Replacements in a minibinder against ribosomal silencing factor RsfS

The starting design is a 77-residue minibinder that lies with its second and third helices against ribosomal silencing factor RsfS from Eubacteriales. Every structure and binding outcome here comes from prediction, and nothing has been measured.

Target sequence: MEIKEKLEIIQNAIEAKKGFDIDTIFIGEKSSIADYFVICSANNKSQAESIMDEVDEKLAVQGILPRRVEGKVTSNWIIMDYEDIIVHIFLSDDREYYNLERLWKNLEIESEE

Starting binder: MSKERFERIKKLLKELVEEDFKVRFGFPDMATKYYKAIHENAKTDKELDDIYQQYLVIVRGFDPERAEEVKRKVEAQ

Here is the predicted structure of the unmutated complex.
């Protein structure tokens, strides 16, 4: 499956469960960790878990399983590792506090000089 | 700042992220990994300072005394 198709499935799953402020960041030229971060917000832990479950279900019907999922118990910051795509589900206040998105965006990677 | 000081601070911050996020605060391993990766990719004084200031914000929220200790360690480099 093309990475853009996986991104669409993830984004639609987040929207279906009312996740908001969805931001997709290409990090593949900055790091070998993944190609993309998909970052979204939830209003509470129950919604964060609902978003996680929807993403999991929608990708599973395509035969795509996460390599690792962390943060399920606390639900403040859930991370779903799909290898080339990392999904981050934050409670809104925690997203602002950790500021991961801004830090990665502010890293300017010029061409190899 | 000097290239040598830049590299010392960069190395120090990566070690502190591992210690503070994983050991002291109990962050998920992947969260720690993603913050370490930010530090590894810093190339300019501005980027390193931006990352450092955000790190202080996070640490201060968990333990203000630890944040001051981190600040002293960085300033000593």
């Amino acid at each position: 499956m093309e990475i853009k198709e996986k991104l669409e499935i993830i984004q639609n799953a987040i929207e279906a469960k009312k996740g908001f402020d969805i931001d997709t960041i290409f990090i593949g030229e900055k790091s070998s960790i993944a190609d993309y971060f998909v970052i979204c917000s939830a209003n509470n832990k129950s919604q964060a878990e609902s978003i996680m479950d929807e993403v999991d279900e929608k990708l599973a019907v395509q035969g795509i399983l996460p390599r690792r999922v962390e943060g399920k118990v606390t639900s403040n910051w859930i991370i779903m590792d799909y290898e080339d795509i990392i999904v981050h589900i934050f409670l809104s206040d925690d997203r602002e506090y950790y500021n991961l998105e801004r830090l990665w965006k502010n890293l300017e990677i010029e061409s190899e000089e | 700042m000097s290239k040598e000081r830049f590299e010392r601070i960069k190395k120090l911050l990566k070690e502190l992220v591992e210690e503070d996020f994983k050991v002291r605060f109990g962050f998920p391993d992947m969260a720690t990994k993603y913050y370490k990766a930010i530090h590894e990719n810093a190339k300019t004084d501005k980027e390193l300072d931006d990352i450092y200031q955000q790190y202080l914000v996070i640490v201060r929220g968990f333990d203000p005394e630890r944040a001051e200790e981190v600040k002293r360690k960085v300033e000593a480099q």

Binder helix 2 lays M30, A31, Y34, Y35 and I38 across a largely hydrophobic surface that includes target I33, W77, I79, L100, L103 and W104. At the start of that helix, D29 forms a salt bridge with target R68. Helix 3 runs along the target from Y97 to E108.

Round 1 makes the replacement Y35I in helix 2, and computed binding goes down. The tyrosine rests against target W77, Y98, L100 and L103 and hydrogen bonds to the Y98 backbone. Isoleucine has neither its reach nor its hydroxyl, which may be why the variant cannot be placed reliably. The starting design remains the parent, the best design so far.

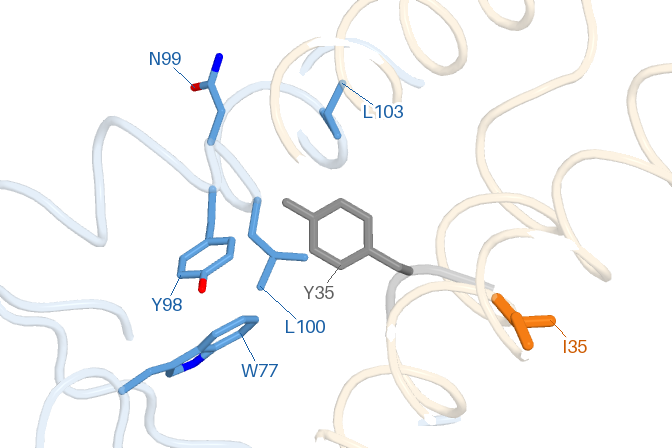
Y35I overlaid on the parent's pose near target W77, Y98, L100 and L103, with the old side chain gray, the new one orange and target residues blue. In every panel, a dashed line is a polar contact in that particular model; the text follows the consensus of the predictions, so the two can differ.

Round 2 pairs K43M, in the loop after helix 2, with E47D in helix 3. Computed binding drops. K43 has no stable partner, while E47 touches target L107 and hydrogen bonds to the backbone of target E108. A shorter aspartate might miss both, but the variant's pose is uncertain and either replacement could be responsible.

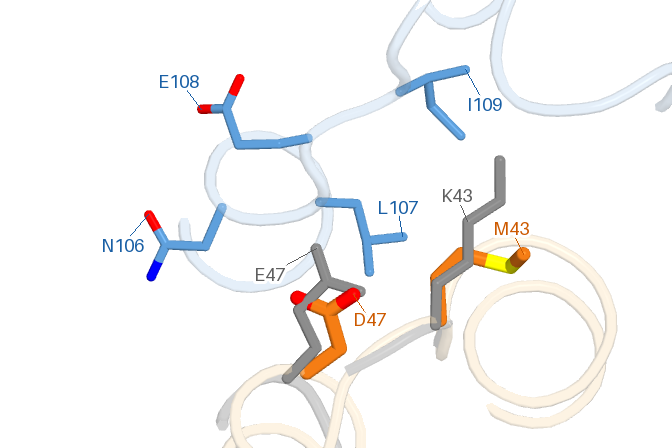
K43M and E47D overlaid on the parent's pose, beside target N106 to I109.

Round 3 tries I38L in helix 2, and computed binding goes up. Leucine keeps the contacts with target L103 and W104 and adds L107. Moving the branch away from the backbone probably fits this hydrophobic patch better, even though binder K33 leaves target I33 and binder Q54 loses its hydrogen bond to target R102. This variant becomes the parent.

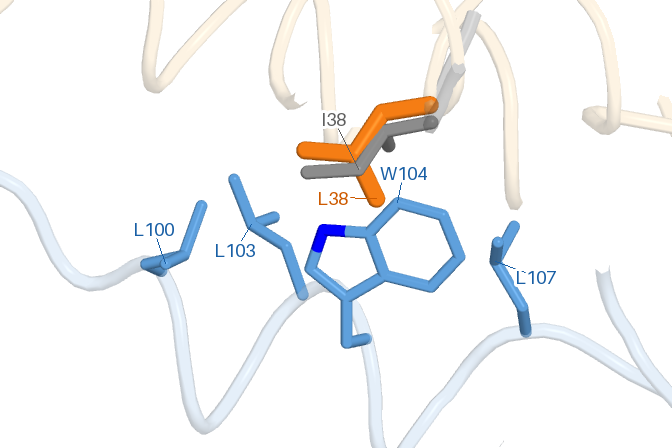
I38L among target L100, L103, W104 and L107.

With Y34S in helix 2 and E47Q, round 4 leaves computed binding about level. Serine gives up the ring's broad contact with target I33, F37, I79, I86 and H88, but binder M30 shifts toward I33 and I86, perhaps compensating. Glutamine stays on target L107, shedding both a backbone hydrogen bond and a likely charge repulsion at target E108. Neither replacement is kept.

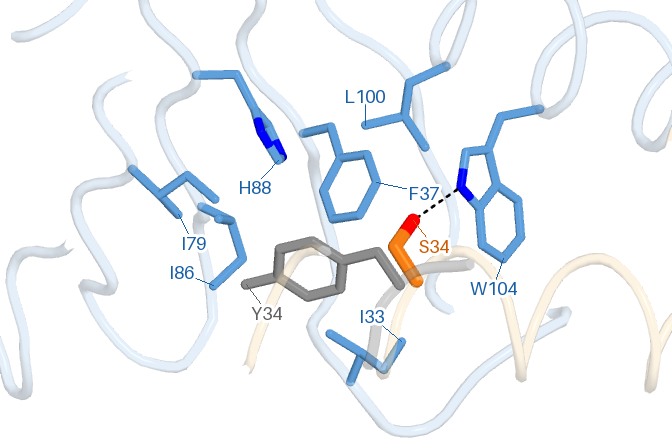
Y34S with target I33, F37, I79, I86, H88, L100 and W104.

Round 5 combines A31W in helix 2 with I51V and F62M in helix 3. Computed binding falls sharply. In the parent, A31 sits against target W77, I51 grazes target L103 and L107, and F62 meets target Y97. Tryptophan may be too large for the alanine's space, though no dependable pose emerges and the effects cannot be separated.

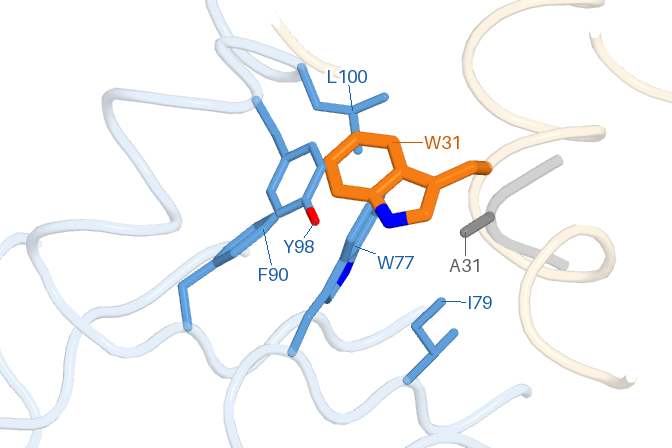
A31W overlaid on the parent's pose, near target W77, I79, F90, Y98 and L100.

D29R and A31I, in round 6, send computed binding far down. The parent's D29 pairs with target R68, so arginine would put like charges together, while isoleucine adds bulk beside target W77. Both are plausible causes, but the variant has no trustworthy pose to check them against.

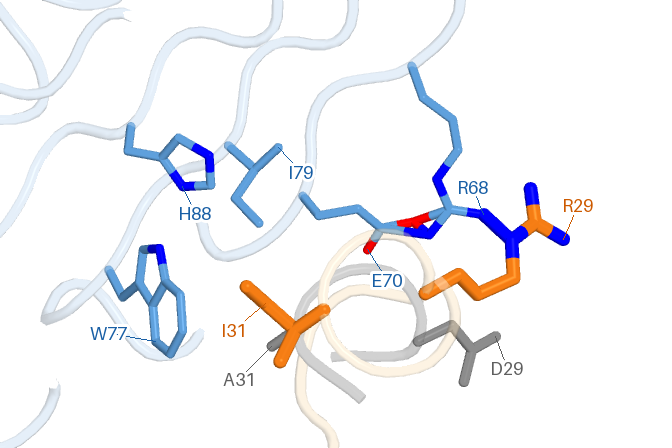
D29R and A31I with target R68, E70, W77, I79 and H88.

Round 7 brings K43T and E47Y, and computed binding rises. Where lysine only brushes target E110, threonine hydrogen bonds to it. Tyrosine leaves target E108, lies against target N106, L107 and E110, and hydrogen bonds to the target L103 backbone. New bonds and less negative charge near this acidic stretch may both help. The pair passes into the parent.

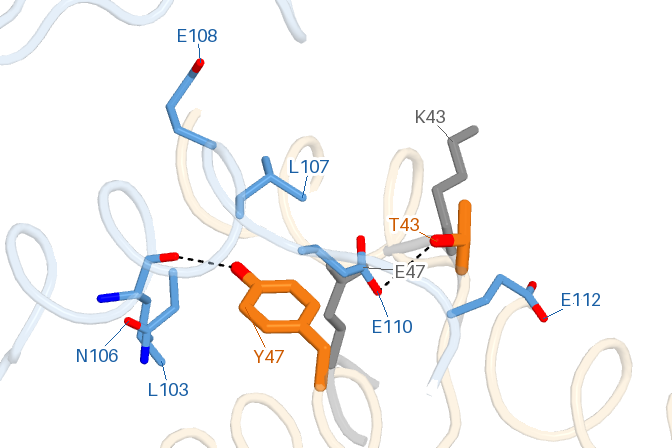
K43T and E47Y beside target L103, N106, L107, E108 and E110.

In round 8, N41E in helix 2 lowers computed binding. Asparagine hydrogen bonds to the backbone of target K30, whereas glutamate keeps only the contact with target L107, probably because its carboxylate cannot donate a hydrogen bond. Backbone bonds from binder T43 and T44 to target E110 also disappear.

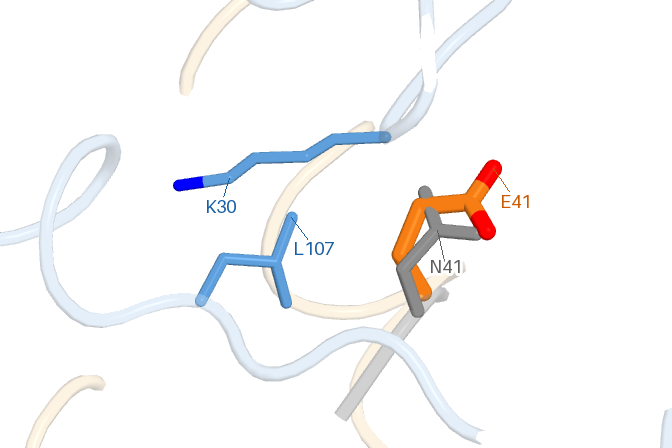
N41E with target K30 and L107.

Round 9 joins F27L, in the loop before helix 2, with Y34S and Y47Q. Computed binding goes up, and all three are carried forward. Leucine takes over the phenylalanine's contact with target Y98. Serine trades the ring's contacts for target L100 and hydrogen bonds to target W104, while binder M30 moves onto target I33. Glutamine retains target L107 and E110. S34 and Q47 bring no net gain in round 4, so L27 or the presence of T43 may matter, but no variant isolates the cause.

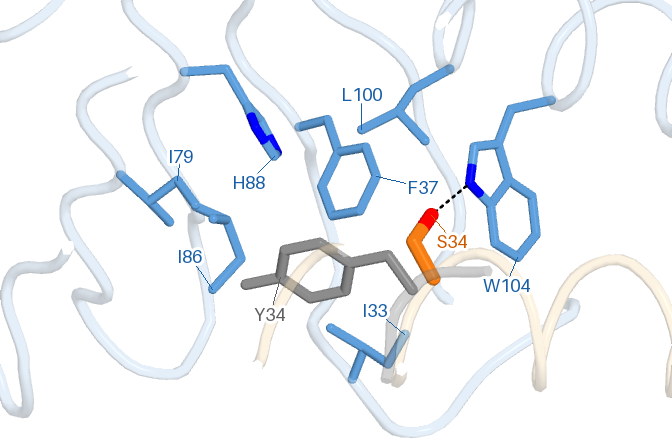
Y34S surrounded by target I33, F37, I79, I86, H88, L100 and W104.

Round 10 tests D29P with A31I, and computed binding drops steeply. Proline touches target E70 but loses the backbone hydrogen bond to it, as expected of a residue with no amide hydrogen. The salt bridge to target R68 goes too. Isoleucine reaches target Y98 as well as W77, which could reflect crowding more than a better fit.

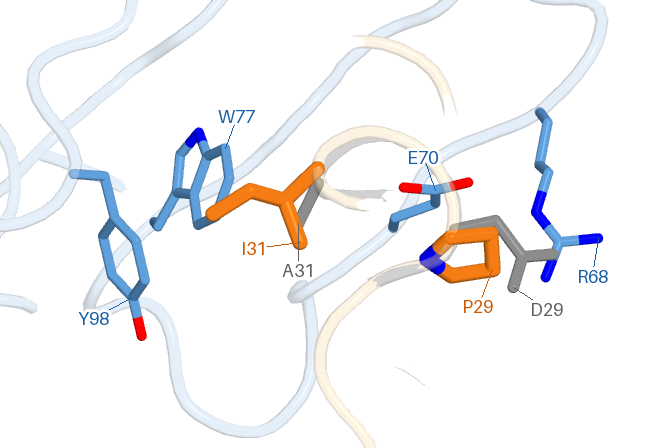
D29P and A31I near target R68, E70, W77 and Y98.

N41F takes computed binding down in round 11. The ring leans on target K30 and S31, but the hydrogen bond to the K30 backbone is gone. Glutamate loses the same bond, which suggests that the asparagine amide is what this site favors.

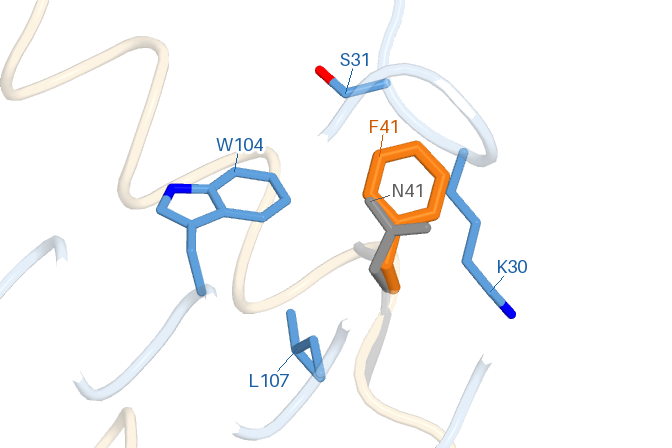
N41F beside target K30, S31, W104 and L107.

Round 12 makes P28K, just before helix 2, along with I51L. The fall in computed binding is large. Lysine keeps the proline's contacts with target E70, W77 and I79 and adds G71, while leucine settles against target L103. These contacts do not explain the result. Losing proline's rigidity may unsettle the region, since binder M30 leaves target I33 and binder S34 loses its bond to target W104.

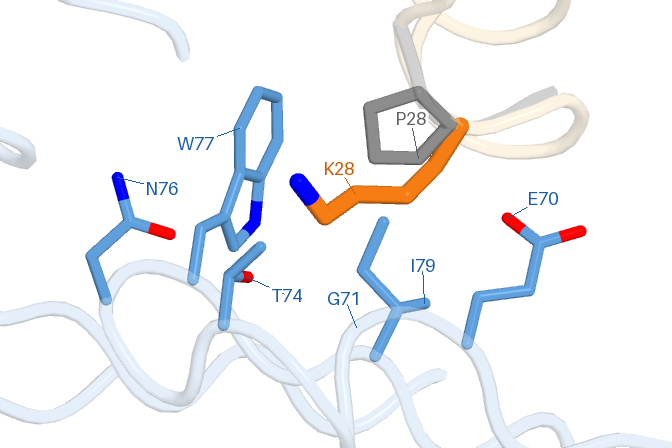
P28K with target E70, G71, W77 and I79.

Round 13 places Q54W in helix 3, and computed binding goes far down. Glutamine fits against target N99 and L103, hydrogen bonding to N99 and the target Y97 backbone. The variant has no credible pose, probably because a bulky indole cannot reproduce this close polar fit.

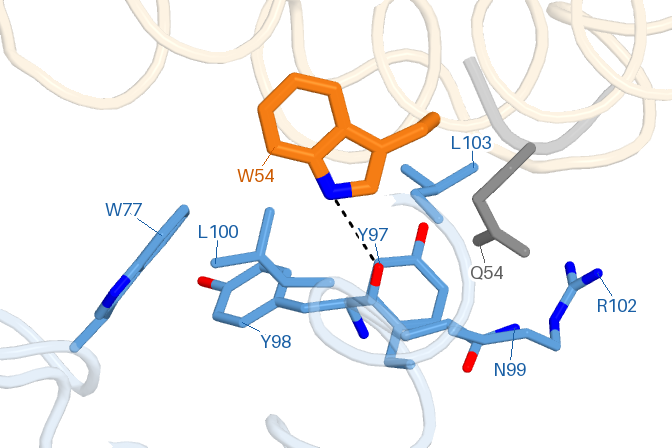
Q54W overlaid on the parent's pose, near target Y97, N99, R102 and L103.

Q47F, in round 14, leaves computed binding essentially unchanged. Phenylalanine adds target L103 and N106 to the glutamine's contacts with target L107 and E110. More contact brings no evident gain here, and the parent keeps Q47.

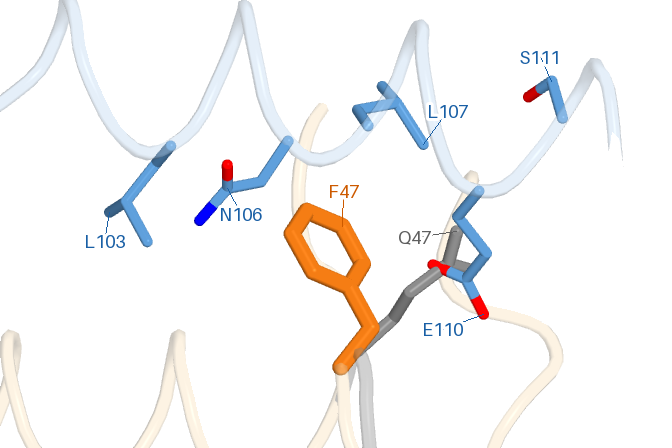
Q47F among target L103, N106, L107, E110 and S111.

Round 15 combines A31Y, Q47L and Q54Y. Computed binding falls a long way, and the binder adopts a different pose. Y31 meets target E70, W77 and I79, L47 has no lasting contact, and Y54 lies on target I39 and F90, without the glutamine's hydrogen bonds. The original arrangement may be unable to house the larger rings.

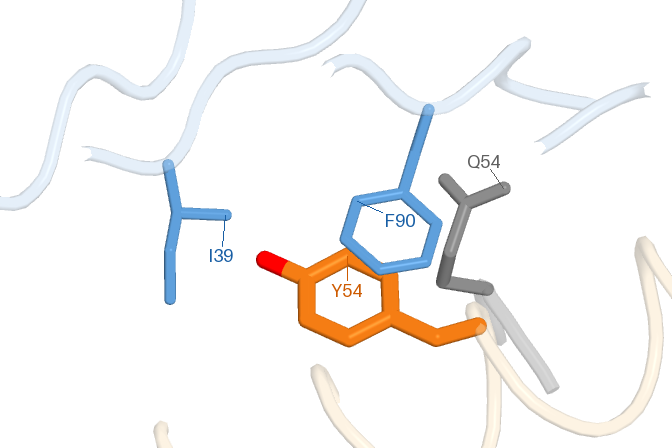
Q54Y near target I39 and F90, with the parent overlaid on the variant's pose.

Round 16 pairs L38M with D50S in helix 3, and computed binding goes down. Like leucine, methionine touches target L103, W104 and L107. Serine only skims target L103, forfeiting the aspartate's salt bridge to target R102 and hydrogen bond to target N106. That loss is the likelier cause, though neither replacement is tested alone.

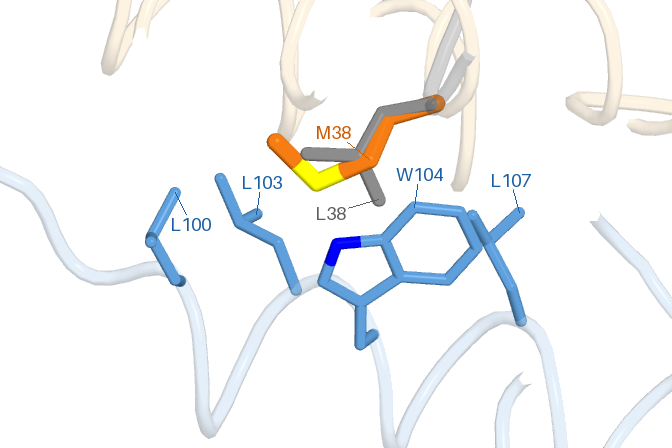
L38M with target L100, L103, W104 and L107.

The best design of the series is the round 9 variant, which differs from the start by F27L, Y34S, I38L, K43T and E47Q. Its computed binding is far above that of the start, and its interface is predicted with confidence.

Final binder: MSKERFERIKKLLKELVEEDFKVRFGLPDMATKSYKALHENATTDKQLDDIYQQYLVIVRGFDPERAEEVKRKVEAQ

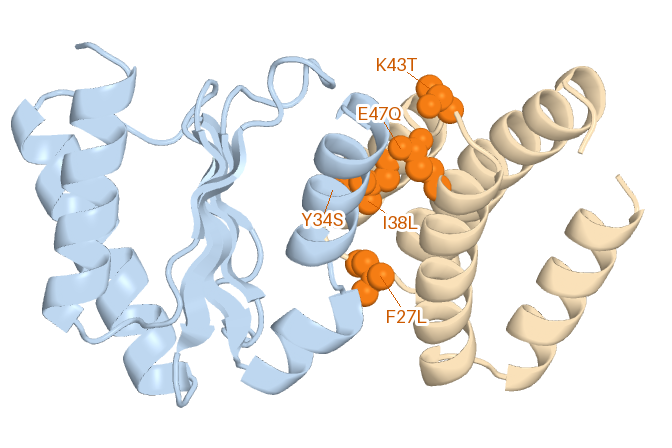
The whole final complex, with the target pale blue, the binder pale orange and side chains that differ from the start as orange spheres.

Against RsfS, the predictions favor a binder helix that covers the hydrophobic surface: M30 on target I33, F37, I79 and I86, Y35 on target L100 and L103 with a hydrogen bond to the Y98 backbone, and leucine in preference to isoleucine at 38. Around this core they favor binder amides at 41 and 54, for hydrogen bonds to the target backbone. Aspartates at 29 and 50, facing target R68 and R102, also appear preferred, as do proline at 28 and a small residue at 31, though that evidence comes from combined replacements.

There is more freedom at binder position 47, where glutamine and phenylalanine fare alike, and serine at 34 is favored in combination with L27, T43 and Q47. The predictions argue against bulk at 31 or 54, isoleucine at 35, and giving up the hydrogen bonds and salt bridges at 29, 41, 50 and 54, even when the new side chain touches more of the target.